# Editing a nanobody against an Actinomycetota cupin protein

The starting design was a nanobody modelled against a cupin domain-containing protein from Actinomycetota. All structures and outcomes here were computed, with binding judged from predicted complexes rather than measured.

Target sequence: MPKVSRETASEAVSLEGLDVRTEHLEGGYSVCFESHSADADIAGLFKGLPDDRCQVPRWGYVLEGMIAFRFADGEETYVAGDAYYVPPGHTPVHYAGAEIVEFSPTEGLRETIAVVIGNLKSAGAAR

Starting nanobody, numbered sequentially rather than by an antibody scheme: QVQLQESGGGLVQAGGSLRLSCAASGSTSGIRLMGWYRQAPGKLRELVAAIMSSGTAIYADSVKGRFTISRDNAKNTVYLQMNSLKAEDTAVYYCNARSKVSGIYSAYWGQGTQVTVSS

The nanobody sat across target strand residues L63, E64, M66, T77, V79 and G97 and loop residues G65, A80 and Y95. In CDR1, R32 lay against E64 and L33 against G65 and A80. From CDR2, M52 covered G65, M66 and G97, T56 met Y95, and I58 rested on M66, T77 and V79. Framework L47 also touched V79. In CDR3, R98 lay on A80 and Y105 on L63 and E64. The target's E99 formed salt bridges with R32 and K100 and a hydrogen bond with Y105.

## Round 1: A50->L/I58->M

Seemingly, the A50->L/I58->M variant had higher predicted affinity than the starting design. In CDR2, A50 had only grazed the target's V79, whereas leucine reached M66. Methionine at 58 kept M66 and T77 and traded V79 for Y95. Nearby, binder L33 shifted from G65 to V79, L47 moved from V79 to T77, and R32 formed a salt bridge with E64. Longer nonpolar side chains probably covered this greasy patch more fully. Both edits were kept.

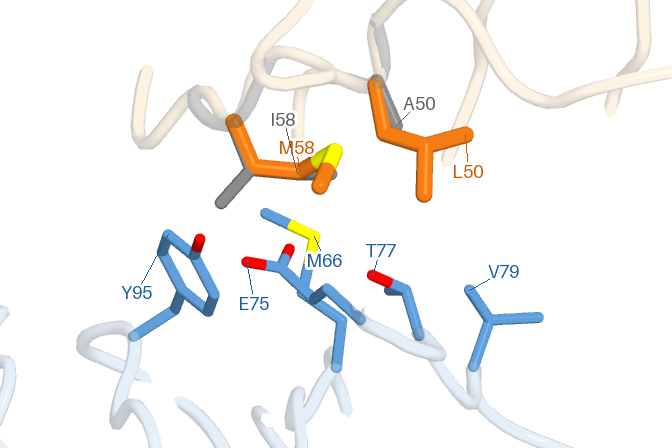
I58->M and A50->L near target M66, T77, V79 and Y95, with the old binder laid onto the new pose, old side chains gray, new ones orange and target residues blue. Dashes in these pictures mark polar contacts in a single prediction; only those that persist from model to model count as bonds in the text.

## Round 2: L33->I/S102->R/Y105->W

What L33->I/S102->R/Y105->W did to predicted binding, relative to the best design so far, was improve it. Isoleucine at 33 held the target's V79 and added G65, while binder L50 gained V79. Y105 had by now settled on A80 and G81, hydrogen-bonding to E64 and the L63 backbone. Tryptophan preserved that arrangement, except that it packed against E64 instead of bonding to it. Neither residue at 102 made a lasting contact. Closer packing may explain the gain, though no edit was isolated. All three were carried forward.

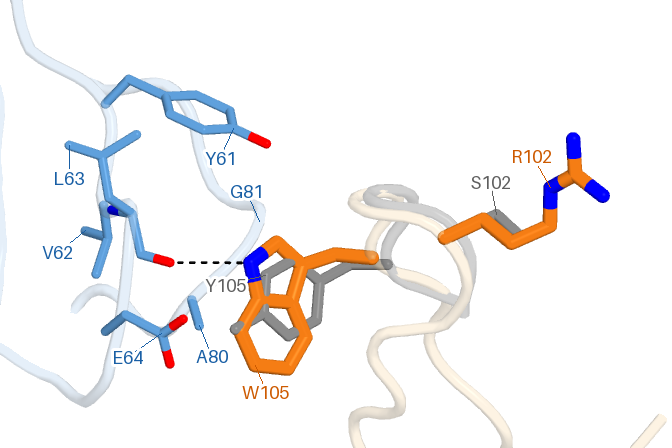
Y105->W and S102->R, with target L63, E64, A80 and G81.

## Round 3: I33->L/R98->K

Given I33->L/R98->K, the binder was expected to bind far worse, and no reliable pose emerged. I33 had lain on the target's G65 and V79. R98 had come to rest on V79, hydrogen-bonding to the A80 backbone and forming a salt bridge with D82. Lysine keeps the charge but lacks arginine's broad fan of hydrogen-bond donors. Since earlier designs tolerated L33, position 98 was the likelier cause. Neither edit was kept.

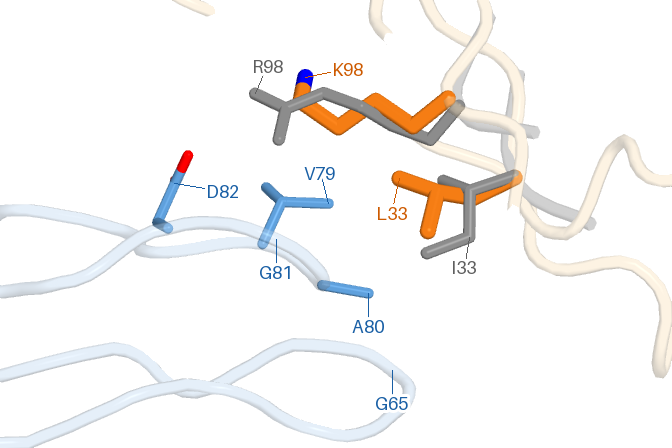
R98->K and I33->L laid onto the earlier pose, near target G65, V79, A80 and D82.

## Round 4: S53->T

With S53->T, predicted binding went up. Neither serine nor threonine at this CDR2 position touched the target consistently, so the contacts did not explain the gain. The edit joined the best design so far.

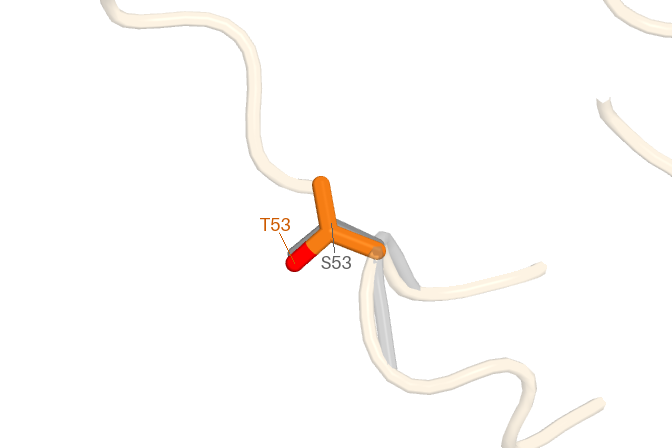
S53->T, with no target residue close enough to draw.

## Round 5: I33->L/R98->L/W105->F

The I33->L/R98->L/W105->F variant's computed affinity was far below that of the best design so far, and its placement was uncertain. Leucine at 98 could not reproduce arginine's polar links to the target's A80 and D82. Phenylalanine lacks the ring NH with which W105 presumably bonded to the L63 backbone. Either loss could have mattered, and the edits were dropped.

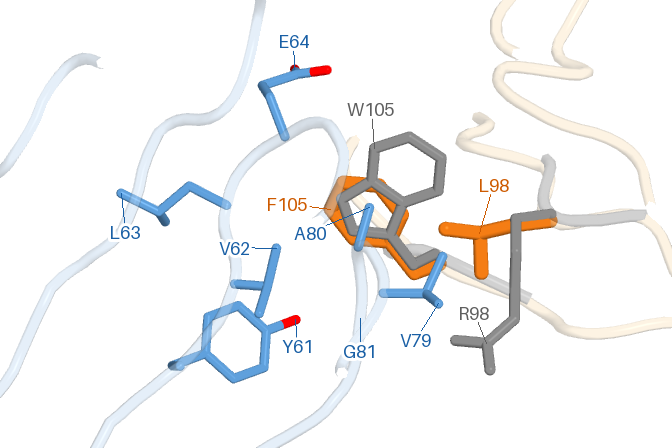
W105->F and R98->L laid onto the earlier pose, near target L63, E64, V79 and A80.

## Round 6: R32->I/T56->D

What R32->I/T56->D did to modelled binding was reduce it sharply, leaving no dependable pose. Isoleucine removed the charge that had paired with the target's E64. T56 had only brushed D39, M66, Y95 and A96, but an aspartate there might have been repelled by D39. Both edits were discarded.

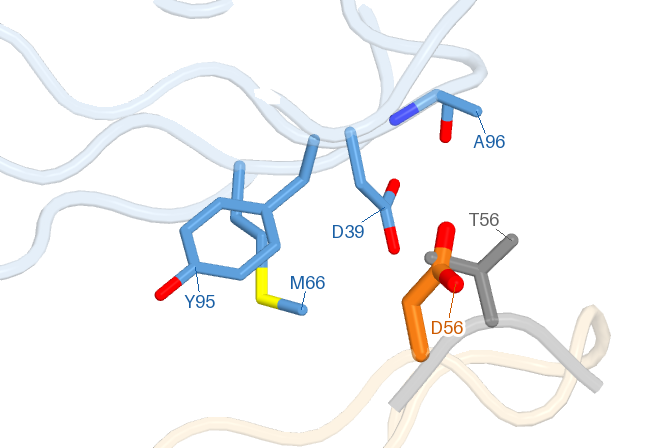
T56->D, with target D39, M66, Y95 and A96.

## Round 7: A57->P/M58->Y

Given A57->P/M58->Y, the binder was predicted to bind much less well. Proline lost alanine's light touch on the target's M66 and Y95. Tyrosine at 58 still met both and hydrogen-bonded to E75, but left T77. Binder L50 and M52 also came off M66, and I33 off G65, suggesting that the surrounding packing had loosened. Neither edit was retained.

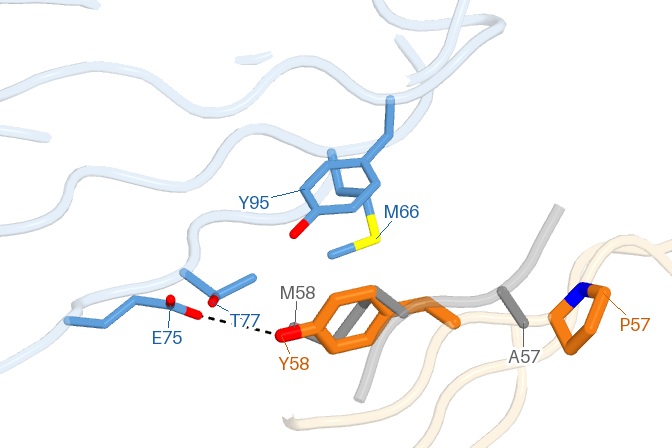
M58->Y and A57->P, with target M66, E75, T77 and Y95.

## Round 8: T56->H/R98->K/W105->K

With T56->H/R98->K/W105->K, computed binding fell steeply, and the binder found no convincing position. Lysine at 105 removed the broad ring that had covered the target's E64, A80 and G81. The arginine linking A80 and D82 was also gone, and histidine added bulk at the interface edge. Their shares could not be separated, and all were dropped.

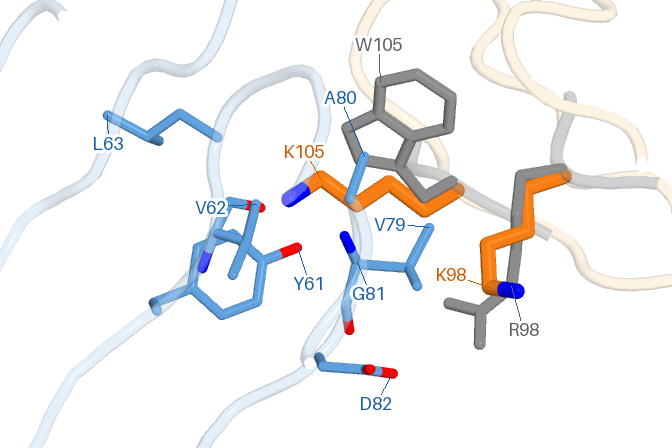
W105->K and R98->K laid onto the earlier pose, near target L63, A80, G81 and D82.

## Round 9: I33->P/L50->D/R98->K

The I33->P/L50->D/R98->K variant had far lower predicted affinity and no trustworthy pose. Aspartate put a charge where leucine had packed on the target's nonpolar M66 and V79, probably a costly place to bury one. Proline may have distorted CDR1, and R98 was again missing. None was kept.

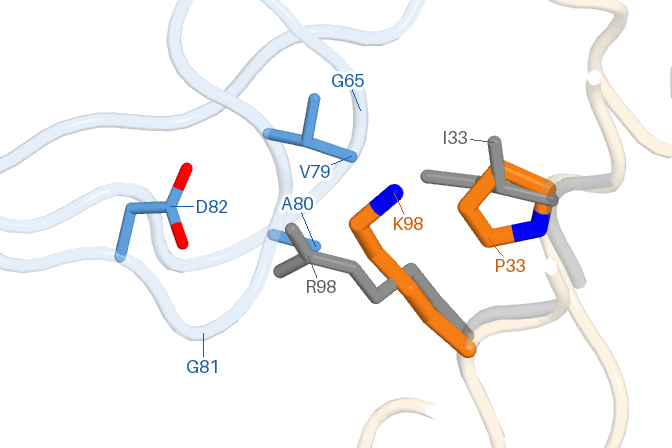
R98->K and I33->P laid onto the earlier pose, near target G65, V79, A80 and D82.

## Round 10: I33->K/R98->H

The modelled effect of I33->K/R98->H was to weaken binding greatly, with no settled pose. Lysine brought a charge to isoleucine's spot on the target's G65 and V79. Histidine, shorter than arginine and mostly neutral, was unlikely to sustain the salt bridge to D82. Both were set aside.

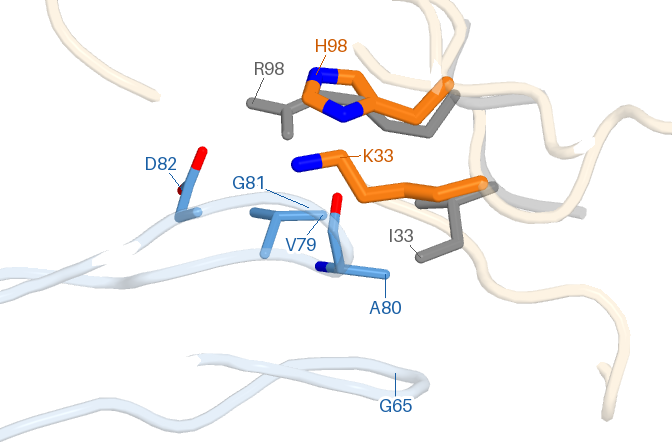
R98->H and I33->K laid onto the earlier pose, near target G65, V79, A80 and D82.

## Round 11: M58->Y

Given M58->Y alone, the binder was expected to bind far worse, so round 7's proline was not needed for a large loss. Tyrosine again kept the target's M66 and Y95 and left T77, this time hydrogen-bonding to the A96 backbone. Binder I33 lost G65 and V79, and M52 lost M66. The rigid ring apparently displaced its neighbours where flexible methionine had fitted among them. M58 stayed.

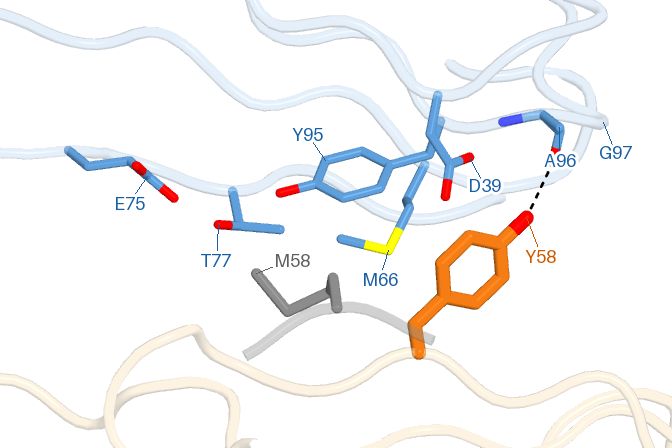
M58->Y, with target M66, T77, Y95 and A96.

## Round 12: I33->L/T56->M/R98->L

With I33->L/T56->M/R98->L, predicted binding dropped heavily, and no pose could be trusted. Leucine at 98 again offered nothing polar to the target's A80 backbone or D82. Here W105 was intact, which strengthened the suspicion on 98, although the changes at 33 and 56 could have contributed. The edits were dropped.

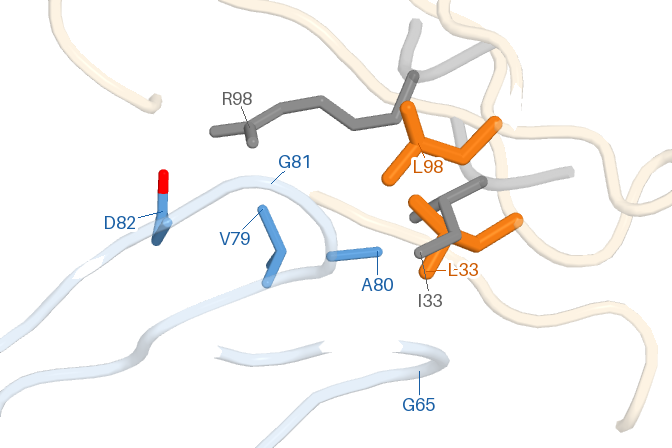
R98->L and I33->L, with target G65, V79, A80 and D82.

## Round 13: I33->K

The I33->K variant's computed affinity was far lower than that of the best design so far. This edit alone was enough to leave the pose unresolved, even with R98 present. The target's G65 and V79 offer no countercharge, so they probably needed a compact nonpolar partner. I33 was retained.

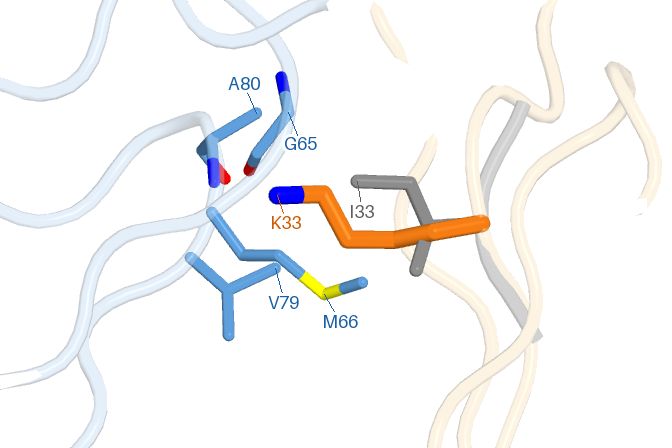
I33->K laid onto the earlier pose, near target G65, M66, V79 and A80.

## Round 14: L50->I

What L50->I did to predicted binding was reduce it greatly. Isoleucine still touched the target's M66 but lost V79, and binder M52 came off G97. Size and hydrophobicity were unchanged, so shape was the likely cause: branching nearer the backbone seemed to stop the side chain spanning M66 and V79. L50 stayed.

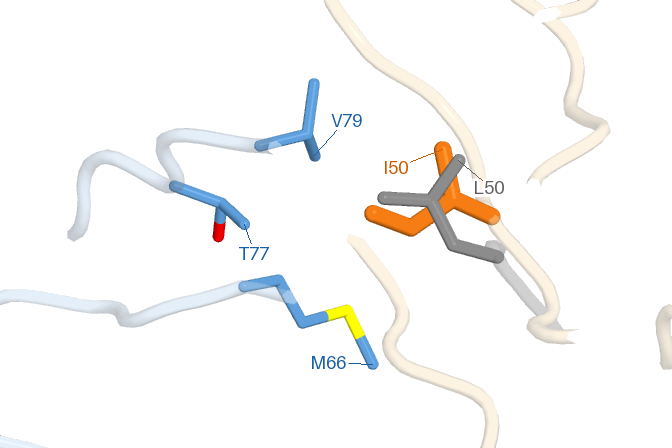
L50->I, with target M66, T77 and V79.

## Round 15: M52->Q/A57->V/W105->V

Given M52->Q/A57->V/W105->V, the binder was predicted to bind much worse. The more polar glutamine kept the target's M66 but lost G65 and G97. Valine at 57 skimmed M66 and Y95 as alanine had. Valine at 105 kept A80 and G81 but gave up E64 and the L63 backbone bond. Binder K100 picked up a bond to that backbone, apparently too little to offset the lost packing. None was kept.

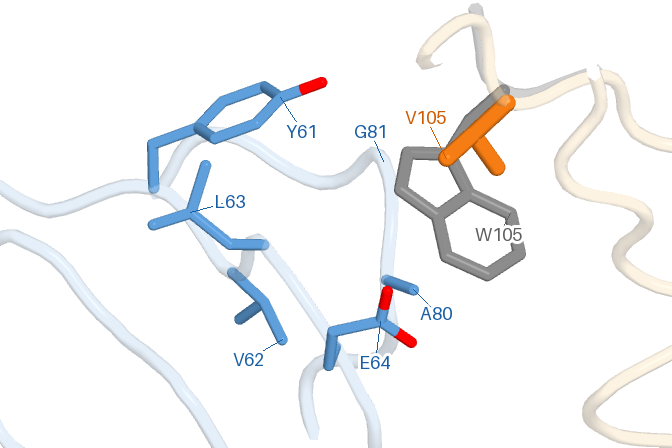
W105->V, with target L63, E64, A80 and G81.

## The best design and what the target wants

The best design came from round 4 and carried L33->I/A50->L/S53->T/I58->M/S102->R/Y105->W. It had a confidently modelled interface and far better predicted binding than the start.

Final sequence: QVQLQESGGGLVQAGGSLRLSCAASGSTSGIRIMGWYRQAPGKLRELVALIMTSGTAMYADSVKGRFTISRDNAKNTVYLQMNSLKAEDTAVYYCNARSKVRGIWSAYWGQGTQVTVSS

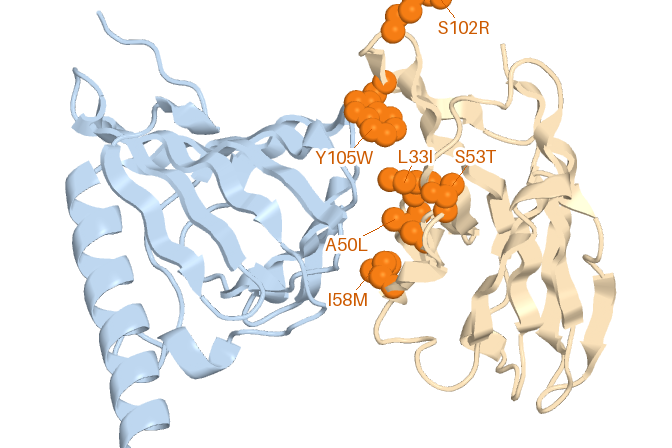
The whole final complex, with the target pale blue, the binder pale orange and side chains differing from the start as orange spheres.

The predictions favored closely fitted nonpolar side chains over the target's central patch: I33 on G65 and V79, L50 on M66 and V79, M52 on G65, M66 and G97, and M58 on M66, T77 and Y95. Single edits argued against lysine at 33, isoleucine at 50 and tyrosine at 58, and favored threonine at 53 for no evident reason.

Around that patch, the favored design placed a large hydrogen-bonding aromatic, W105, against the target's L63, E64, A80 and G81. Binder R32 and K100 paired with E64, framework D61 with R70, and R98 with D82 and the A80 backbone. Every variant lacking R98 lost its pose, though that position was never changed alone. Overall, the predictions favored keeping these polar partners and avoiding added charge or ill-fitting bulk over the target's M66 and V79.